The target is a nuclear transport factor 2 family protein from Mycolicibacterium.

Target sequence: MHRQAGVPAAQSEIETFVAGWAQFWAAPGDASGVHDLVTDEVILNWPGATEPIRGRDAYAERLGAAVQLIPDLTLSVVDFAHRDGLLMLAWEARGTIGGELRRWPGVDRFRLHGTRSAETTVVFDTGAVAPAAPSPRR

Starting nanobody, numbered sequentially along the chain: QVQLVESGGGLVQPGRSLRLSCAASGYIFSRLVMAWYRQAPGKQRELVASILSEDAPLYADSVKGRFTISRDNGKNTVYLQMNSLKPEDTAVYYCNVLGLDYWGQGTQVTVSS

Structure prediction before any mutation:
Amino acid sequence: MHRQAGVPAAQSEIETFVAGWAQFWAAPGDASGVHDLVTDEVILNWPGATEPIRGRDAYAERLGAAVQLIPDLTLSVVDFAHRDGLLMLAWEARGTIGGELRRWPGVDRFRLHGTRSAETTVVFDTGAVAPAAPSPRR
Amino acid sequence: QVQLVESGGGLVQPGRSLRLSCAASGYIFSRLVMAWYRQAPGKQRELVASILSEDAPLYADSVKGRFTISRDNGKNTVYLQMNSLKPEDTAVYYCNVLGLDYWGQGTQVTVSS
Repeated sequence: MHRQAGVPAAQSEIETFVAGWAQFWAAPGDASGVHDLVTDEVILNWPGATEPIRGRDAYAERLGAAVQLIPDLTLSVVDFAHRDGLLMLAWEARGTIGGELRRWPGVDRFRLHGTRSAETTVVFDTGAVAPAAPSPRR
Repeated sequence: QVQLVESGGGLVQPGRSLRLSCAASGYIFSRLVMAWYRQAPGKQRELVASILSEDAPLYADSVKGRFTISRDNGKNTVYLQMNSLKPEDTAVYYCNVLGLDYWGQGTQVTVSS
């Protein structure tokens, strides 16, 4: 017989995770607080990357890079749905890029183990956060 | 568009209690993470408490054990029960969806002897 598979997150664990995610992203700081939201061996799939990012520290480093690039970056929950420990969370981000405040939507897919993500897939249009190219005319 | 109206502030003596209310309209209230913030004169606005569900409230360390956030999804209302008020709790209190950058007028709380 196989070892028991991991138990999908209960409704209360989903809600605990969403609340913690929202708290983290309302004031991410240097992003180290994300350690409380993920498992030790978490996998992060970042937009445009061909390889996953593995482990809690590497996850925090990627988010820290985003916050360094956009120091006033925040995200808020717009909506979420979940089934069998899979959470789809729609968000709106905001931050100053190239001197101008921008807002862009995105979705994170999480595979939750308890109140922590074991795998996060981030989806948004990376063109929204690209530095503004010089205008070829005014 | 979410509309949020705070009420319940006032002038009270140290050690007393107040209950703030925030009426919300517009969105699917039950799926929003609601929050109370406060801003004292000359200071940055700070998060006081947040709630998605009554099983998972979060509090700033400075208010733990004294303040209780709650919500009534049937009335689209979030509350902040503030007990054992101190002069340092004096501020304008705002409710919002956690992480949003639009603010209403707030409700003034003044704790003074």

All structures and outcomes here are a model's predictions, and none has been measured.

## Mutant 1

With lysine in place of Arg31 and serine in place of Asp101, the nanobody ranks worse than the starting design. Arg31, in CDR1, lies against the target's Asp79 and Phe80 and forms a salt bridge with Asp79. Asp101, in CDR3, rests on the target's Arg94 and pairs with its Arg103. The mutant cannot be placed reliably, so weakened charge pairing is only a possible explanation.

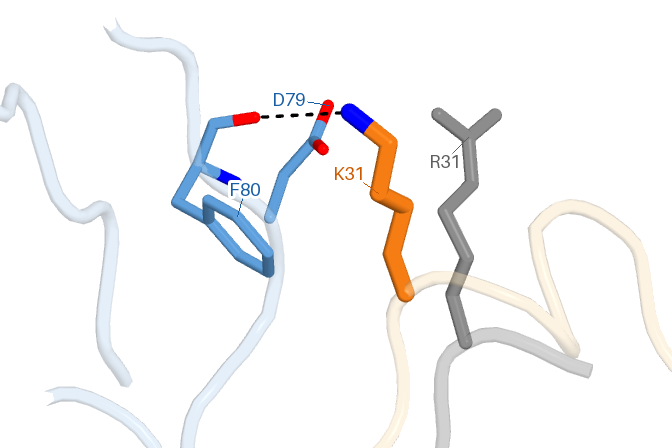
Lysine in place of Arg31 near the target's Asp79 and Phe80, with the old side chain gray, the new one orange and target residues blue. Here and below, any dashes link polar atoms that lie close in one sampled model; the discussion ignores those that don't recur across predictions.

## Mutant 2

Leucine in place of Tyr27, with isoleucine in place of Leu100, is disfavored by the calculation. Tyr27 only grazes the target's Val78, while Leu100 sits against its Ser76. Isoleucine branches closer to the backbone and may fit differently, but the mutant's position is too uncertain to tell.

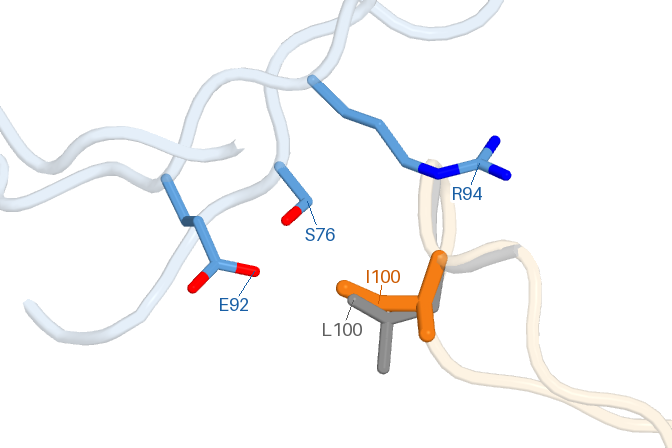
Isoleucine in place of Leu100, with the target's Ser76, Glu92 and Arg94.

## Mutant 3

Isoleucine in place of Leu58 and proline in place of Leu100 come out behind in the prediction. The leucines contact the target's Gln23 and Ser76, respectively. Proline restricts the backbone and could distort CDR3, though no dependable model of the complex shows this.

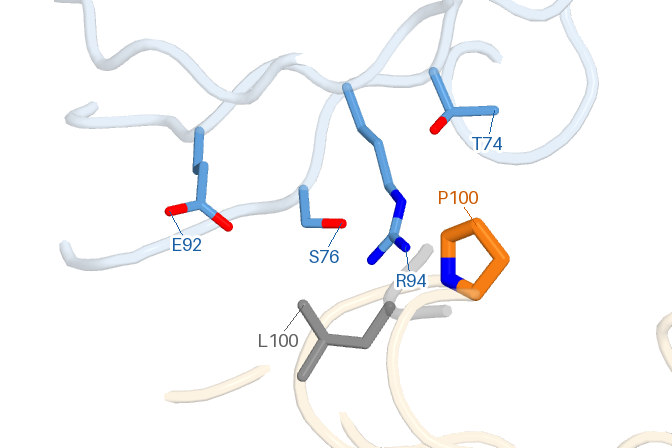
Proline in place of Leu100, with the target's Thr74, Ser76, Glu92 and Arg94.

## Mutant 4

Predicted affinity is lower with leucine in place of Val33 and tryptophan in place of Tyr102. Val33 meets Ala22 on a target helix, while Tyr102 has no consistent partner. Both replacements add bulk, which may crowd the interface, but the new contacts are unresolved.

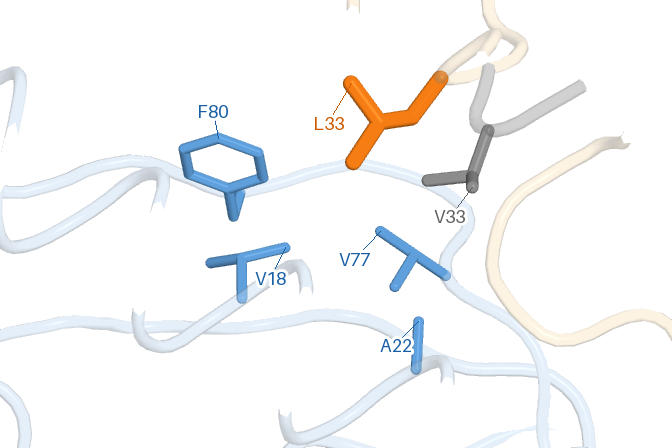
Leucine in place of Val33, with the target's Val18, Ala22, Val77 and Phe80.

## Mutant 5

Methionine in place of Val33, with valine in place of Leu52, ranks worse. Leu52, in CDR2, nestles against the target's Glu15, Val18 and Phe80, linking helix and strand. Valine may be too short for that role, and methionine too long beside the target's Ala22. The model settles on no clear arrangement.

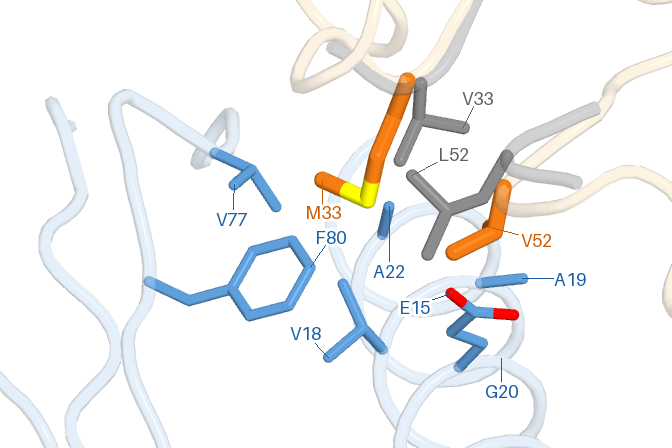
Valine in place of Leu52 and methionine in place of Val33, overlaid on the earlier pose near the target's Val18, Ala22 and Phe80.

## Mutant 6

Glutamine in place of Leu52 and tyrosine in place of Asp101 are predicted to diminish binding. Glutamine brings a polar amide to the position facing the target's hydrophobic Val18 and Phe80, and tyrosine removes the charge that pairs with its Arg103. Either could matter, and the binding geometry is left uncertain.

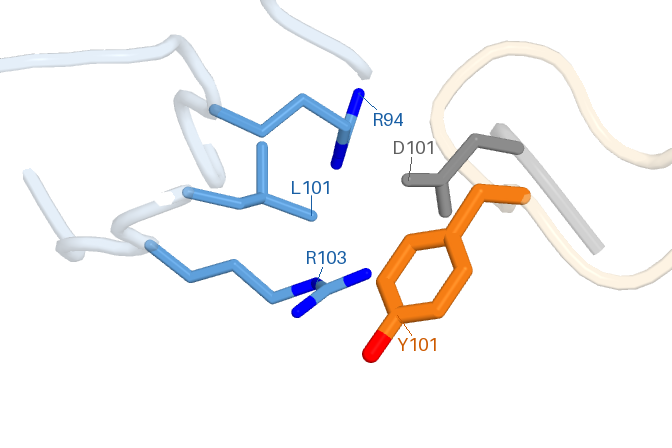
Tyrosine in place of Asp101, overlaid on the earlier pose near the target's Arg94 and Arg103.

## Mutant 7

With methionine in place of Leu32 and glutamate in place of both Asp101 and Tyr102, the ranking is about unchanged. Met32 brushes the target's Val77 and Val78, as leucine does. Glu101 makes only light contact with the target's Arg94, and the salt bridge to its Arg103 passes to Glu102, perhaps an even trade. The starting design remains the running best.

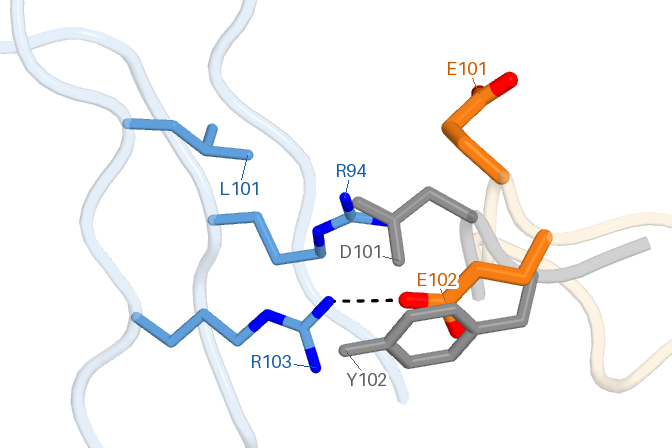
Glutamate in place of Asp101 and Tyr102, with the target's Arg94 and Arg103.

## Mutant 8

The calculation disfavors isoleucine in place of Val33 combined with arginine in place of Ser53. Ser53 hydrogen-bonds to the target's Glu15. Arginine could pair with that acid in principle, but it is much longer, and isoleucine adds bulk beside the target's Ala22. No trustworthy placement emerges to test either idea.

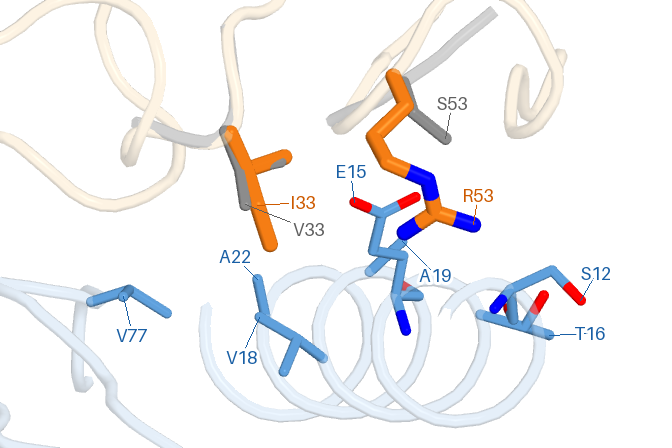
Isoleucine in place of Val33 and arginine in place of Ser53, overlaid on the earlier pose near the target's Glu15 and Ala22.

## Mutant 9

Serine in place of Arg31, lysine in place of Leu52 and tyrosine in place of Asp101 together rank worse. They remove the charges that pair with the target's Asp79 and Arg103, and put a charge where leucine covers its Val18 and Phe80. With the complex poorly defined, the loss cannot be assigned to any one replacement.

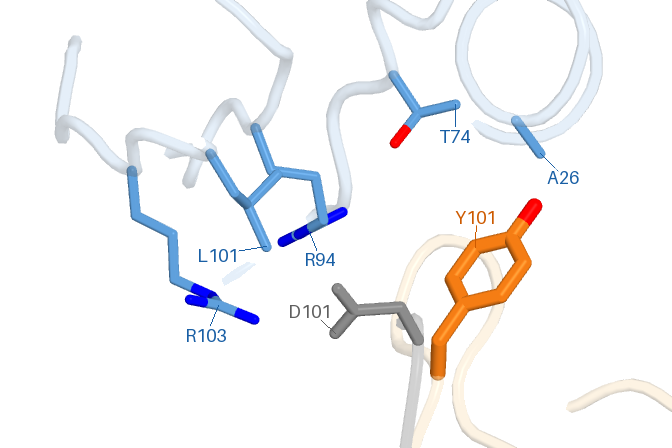
Tyrosine in place of Asp101, overlaid on the earlier pose near the target's Arg94 and Arg103.

## Mutant 10

The mutant with isoleucine in place of Arg31 and threonine in place of Leu98 comes out behind in the prediction. Leu98, in CDR3, lies along the target's helix at Ala22, Gln23 and Ala26. Threonine probably covers less of that surface, and isoleucine cannot hydrogen-bond to the target's Asp79. Where this mutant sits is unclear.

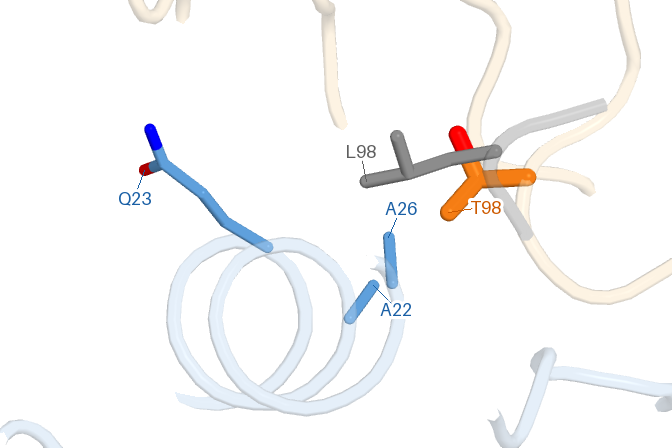
Threonine in place of Leu98, overlaid on the earlier pose near the target's Ala22, Gln23 and Ala26.

## Mutant 11

The mutant with serine in place of Leu32 and arginine in place of Leu58 comes out ahead in the prediction. Where Leu58 simply leans on the target's Gln23, Arg58 hydrogen-bonds to it and lays its long side chain against Ala19 of the same helix. Ser32 keeps a faint contact with the target's Val77 and loses the one with Val78. Arginine seems the likelier contributor, but both carry forward in the new running best.

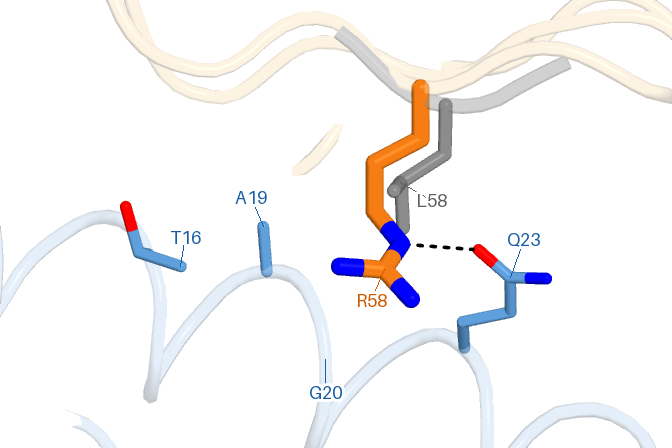
Arginine in place of Leu58, with the target's Thr16, Ala19, Gly20 and Gln23.

## Mutant 12

Glutamate in place of Phe29, threonine in place of Asp55 and methionine in place of Leu98 are predicted to boost binding. Neither Phe29 nor Asp55 has a steady partner. Glu29 now reaches the target's Val78, and Thr55 hydrogen-bonds to its Glu15, while the nanobody's Ser53 loses that bond. Removing an acid near Glu15 may also ease repulsion. Met98 covers the same helix residues as leucine. All three replacements join the running best.

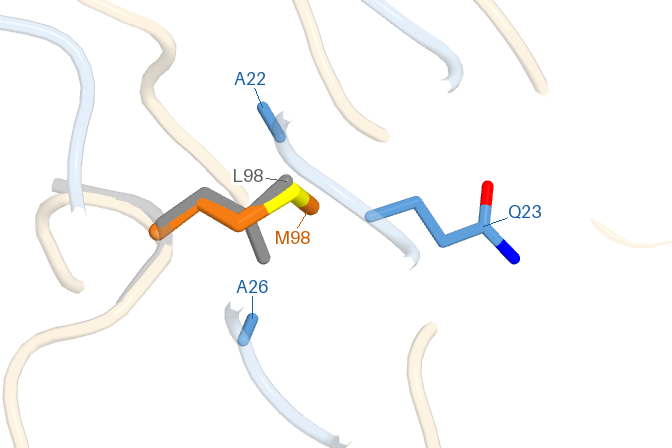
Methionine in place of Leu98, with the target's Ala22, Gln23 and Ala26.

## Mutant 13

Glutamine in place of Leu52, serine in place of Thr55 and arginine in place of Leu100 rank far worse than the running best. Thr55 bonds to the target's Glu15, and Leu100 now only skims its Ser76 and Arg94. The new contacts cannot be read, but losing Leu52's hydrophobic fit is a plausible cause, as in mutant 6.

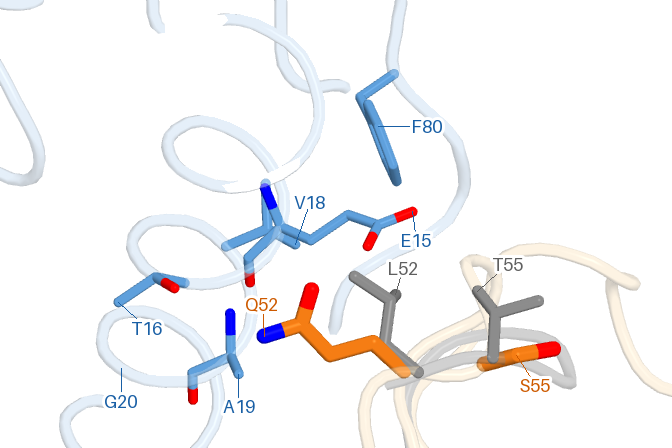
Glutamine in place of Leu52 and serine in place of Thr55, overlaid on the earlier pose near the target's Glu15, Val18 and Phe80.

## Mutant 14

Predicted affinity is much lower with lysine in place of Arg58 and aspartate in place of Gly99. In the running best, Arg58 rests on the target's Ala19 and hydrogen-bonds to Thr16, while Gly99's backbone bonds to the target's Thr74. Lysine has less hydrogen-bonding reach, and any side chain at 99 might obstruct that close approach. The model cannot place this mutant with confidence.

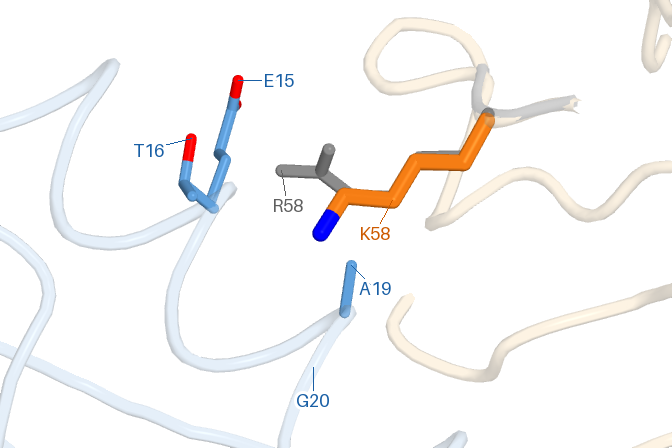
Lysine in place of Arg58, overlaid on the earlier pose near the target's Thr16 and Ala19.

## Mutant 15

Serine in place of Arg31, with lysine in place of Leu100, is favored by the calculation. Ser31 gives up arginine's salt bridge to the target's Asp79 and hydrogen bond to its Phe80 backbone, but hydrogen-bonds to Asp79 and stays against both residues. Lys100 turns a marginal contact into close packing and a hydrogen bond with the target's Ser76, plus a salt bridge with its Glu92. Both enter the running best. Ser31 also appears in mutant 9, so the other replacements or the background probably explain that loss.

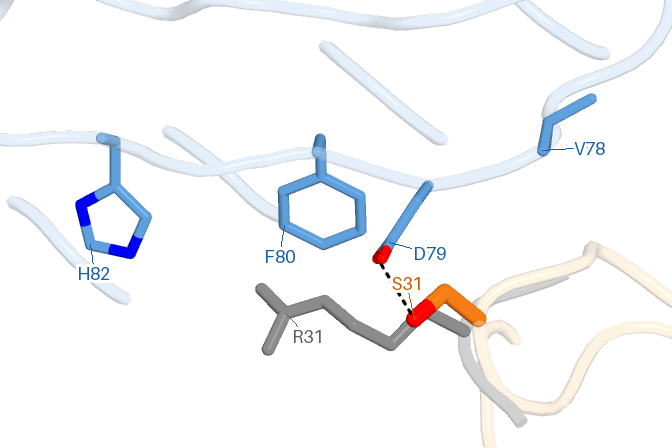
Serine in place of Arg31, with the target's Val78, Asp79, Phe80 and His82.

## Mutant 16

Lysine in place of Arg58 and arginine in place of Lys100 come out far behind in the prediction. Both positions stay positive, so shape may matter: Arg58 lies on the target's Ala19, and Lys100 fits between its Ser76 and Glu92. No reliable complex emerges. Each new residue also appears in an earlier, sharply disfavored mutant, but neither is tested alone.

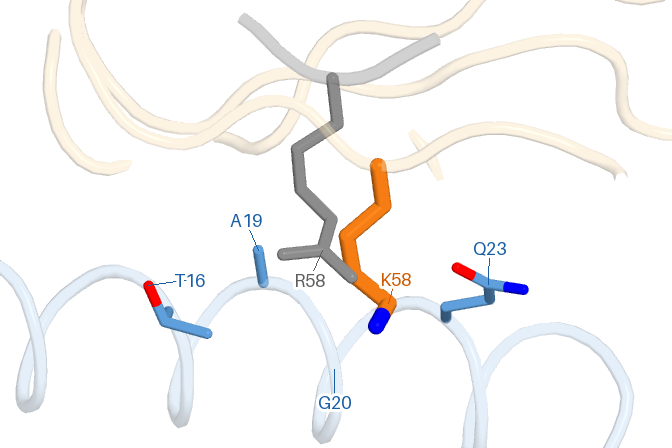
Lysine in place of Arg58, with the target's Thr16, Ala19, Gly20 and Gln23.

## What the target wants

Mutant 15 is the overall best and ranks far better than the start, with a moderately confident predicted interface. It carries Glu29, Ser31, Ser32, Thr55, Arg58, Met98 and Lys100.

Final sequence: QVQLVESGGGLVQPGRSLRLSCAASGYIESSSVMAWYRQAPGKQRELVASILSETAPRYADSVKGRFTISRDNGKNTVYLQMNSLKPEDTAVYYCNVMGKDYWGQGTQVTVSS

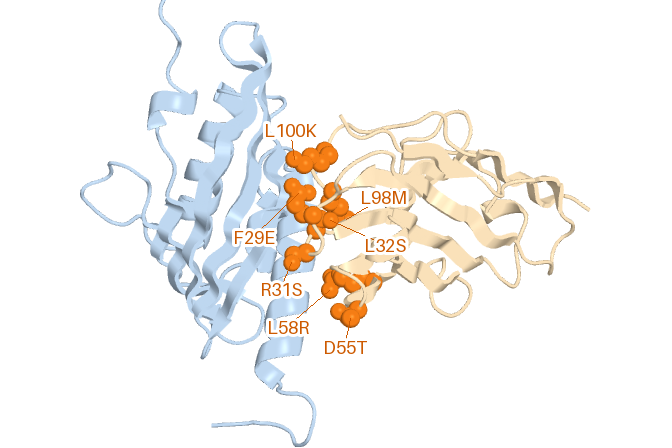
The final complex, with the target pale blue, the nanobody pale orange and side chains that differ from the start as orange spheres.

Along the target's helix, the predictions favor hydrophobic coverage by the nanobody: compact Val33 on Ala22, Leu52 across Glu15, Val18 and the strand residue Phe80, and Met98 over Ala22, Gln23 and Ala26. They also favor arginine at 58, whose contact with the target's Ala19 persists while its hydrogen bonds vary.

On the target's strands, they favor matched polar groups from the nanobody: Ser31 bonding to Asp79, Gly99's backbone to Thr74, Lys100 reaching Ser76 and Glu92, and Asp101 pairing with Arg94 in the final model. Glu29 adds contact with the target's Val78.

The predictions argue against larger residues at nanobody position 33, shorter or polar ones at 52, threonine at 98, aspartate at 99, lysine at 58, arginine at 100, and losing the acid at 101. Every mutant combines replacements, so each of these preferences remains an inference.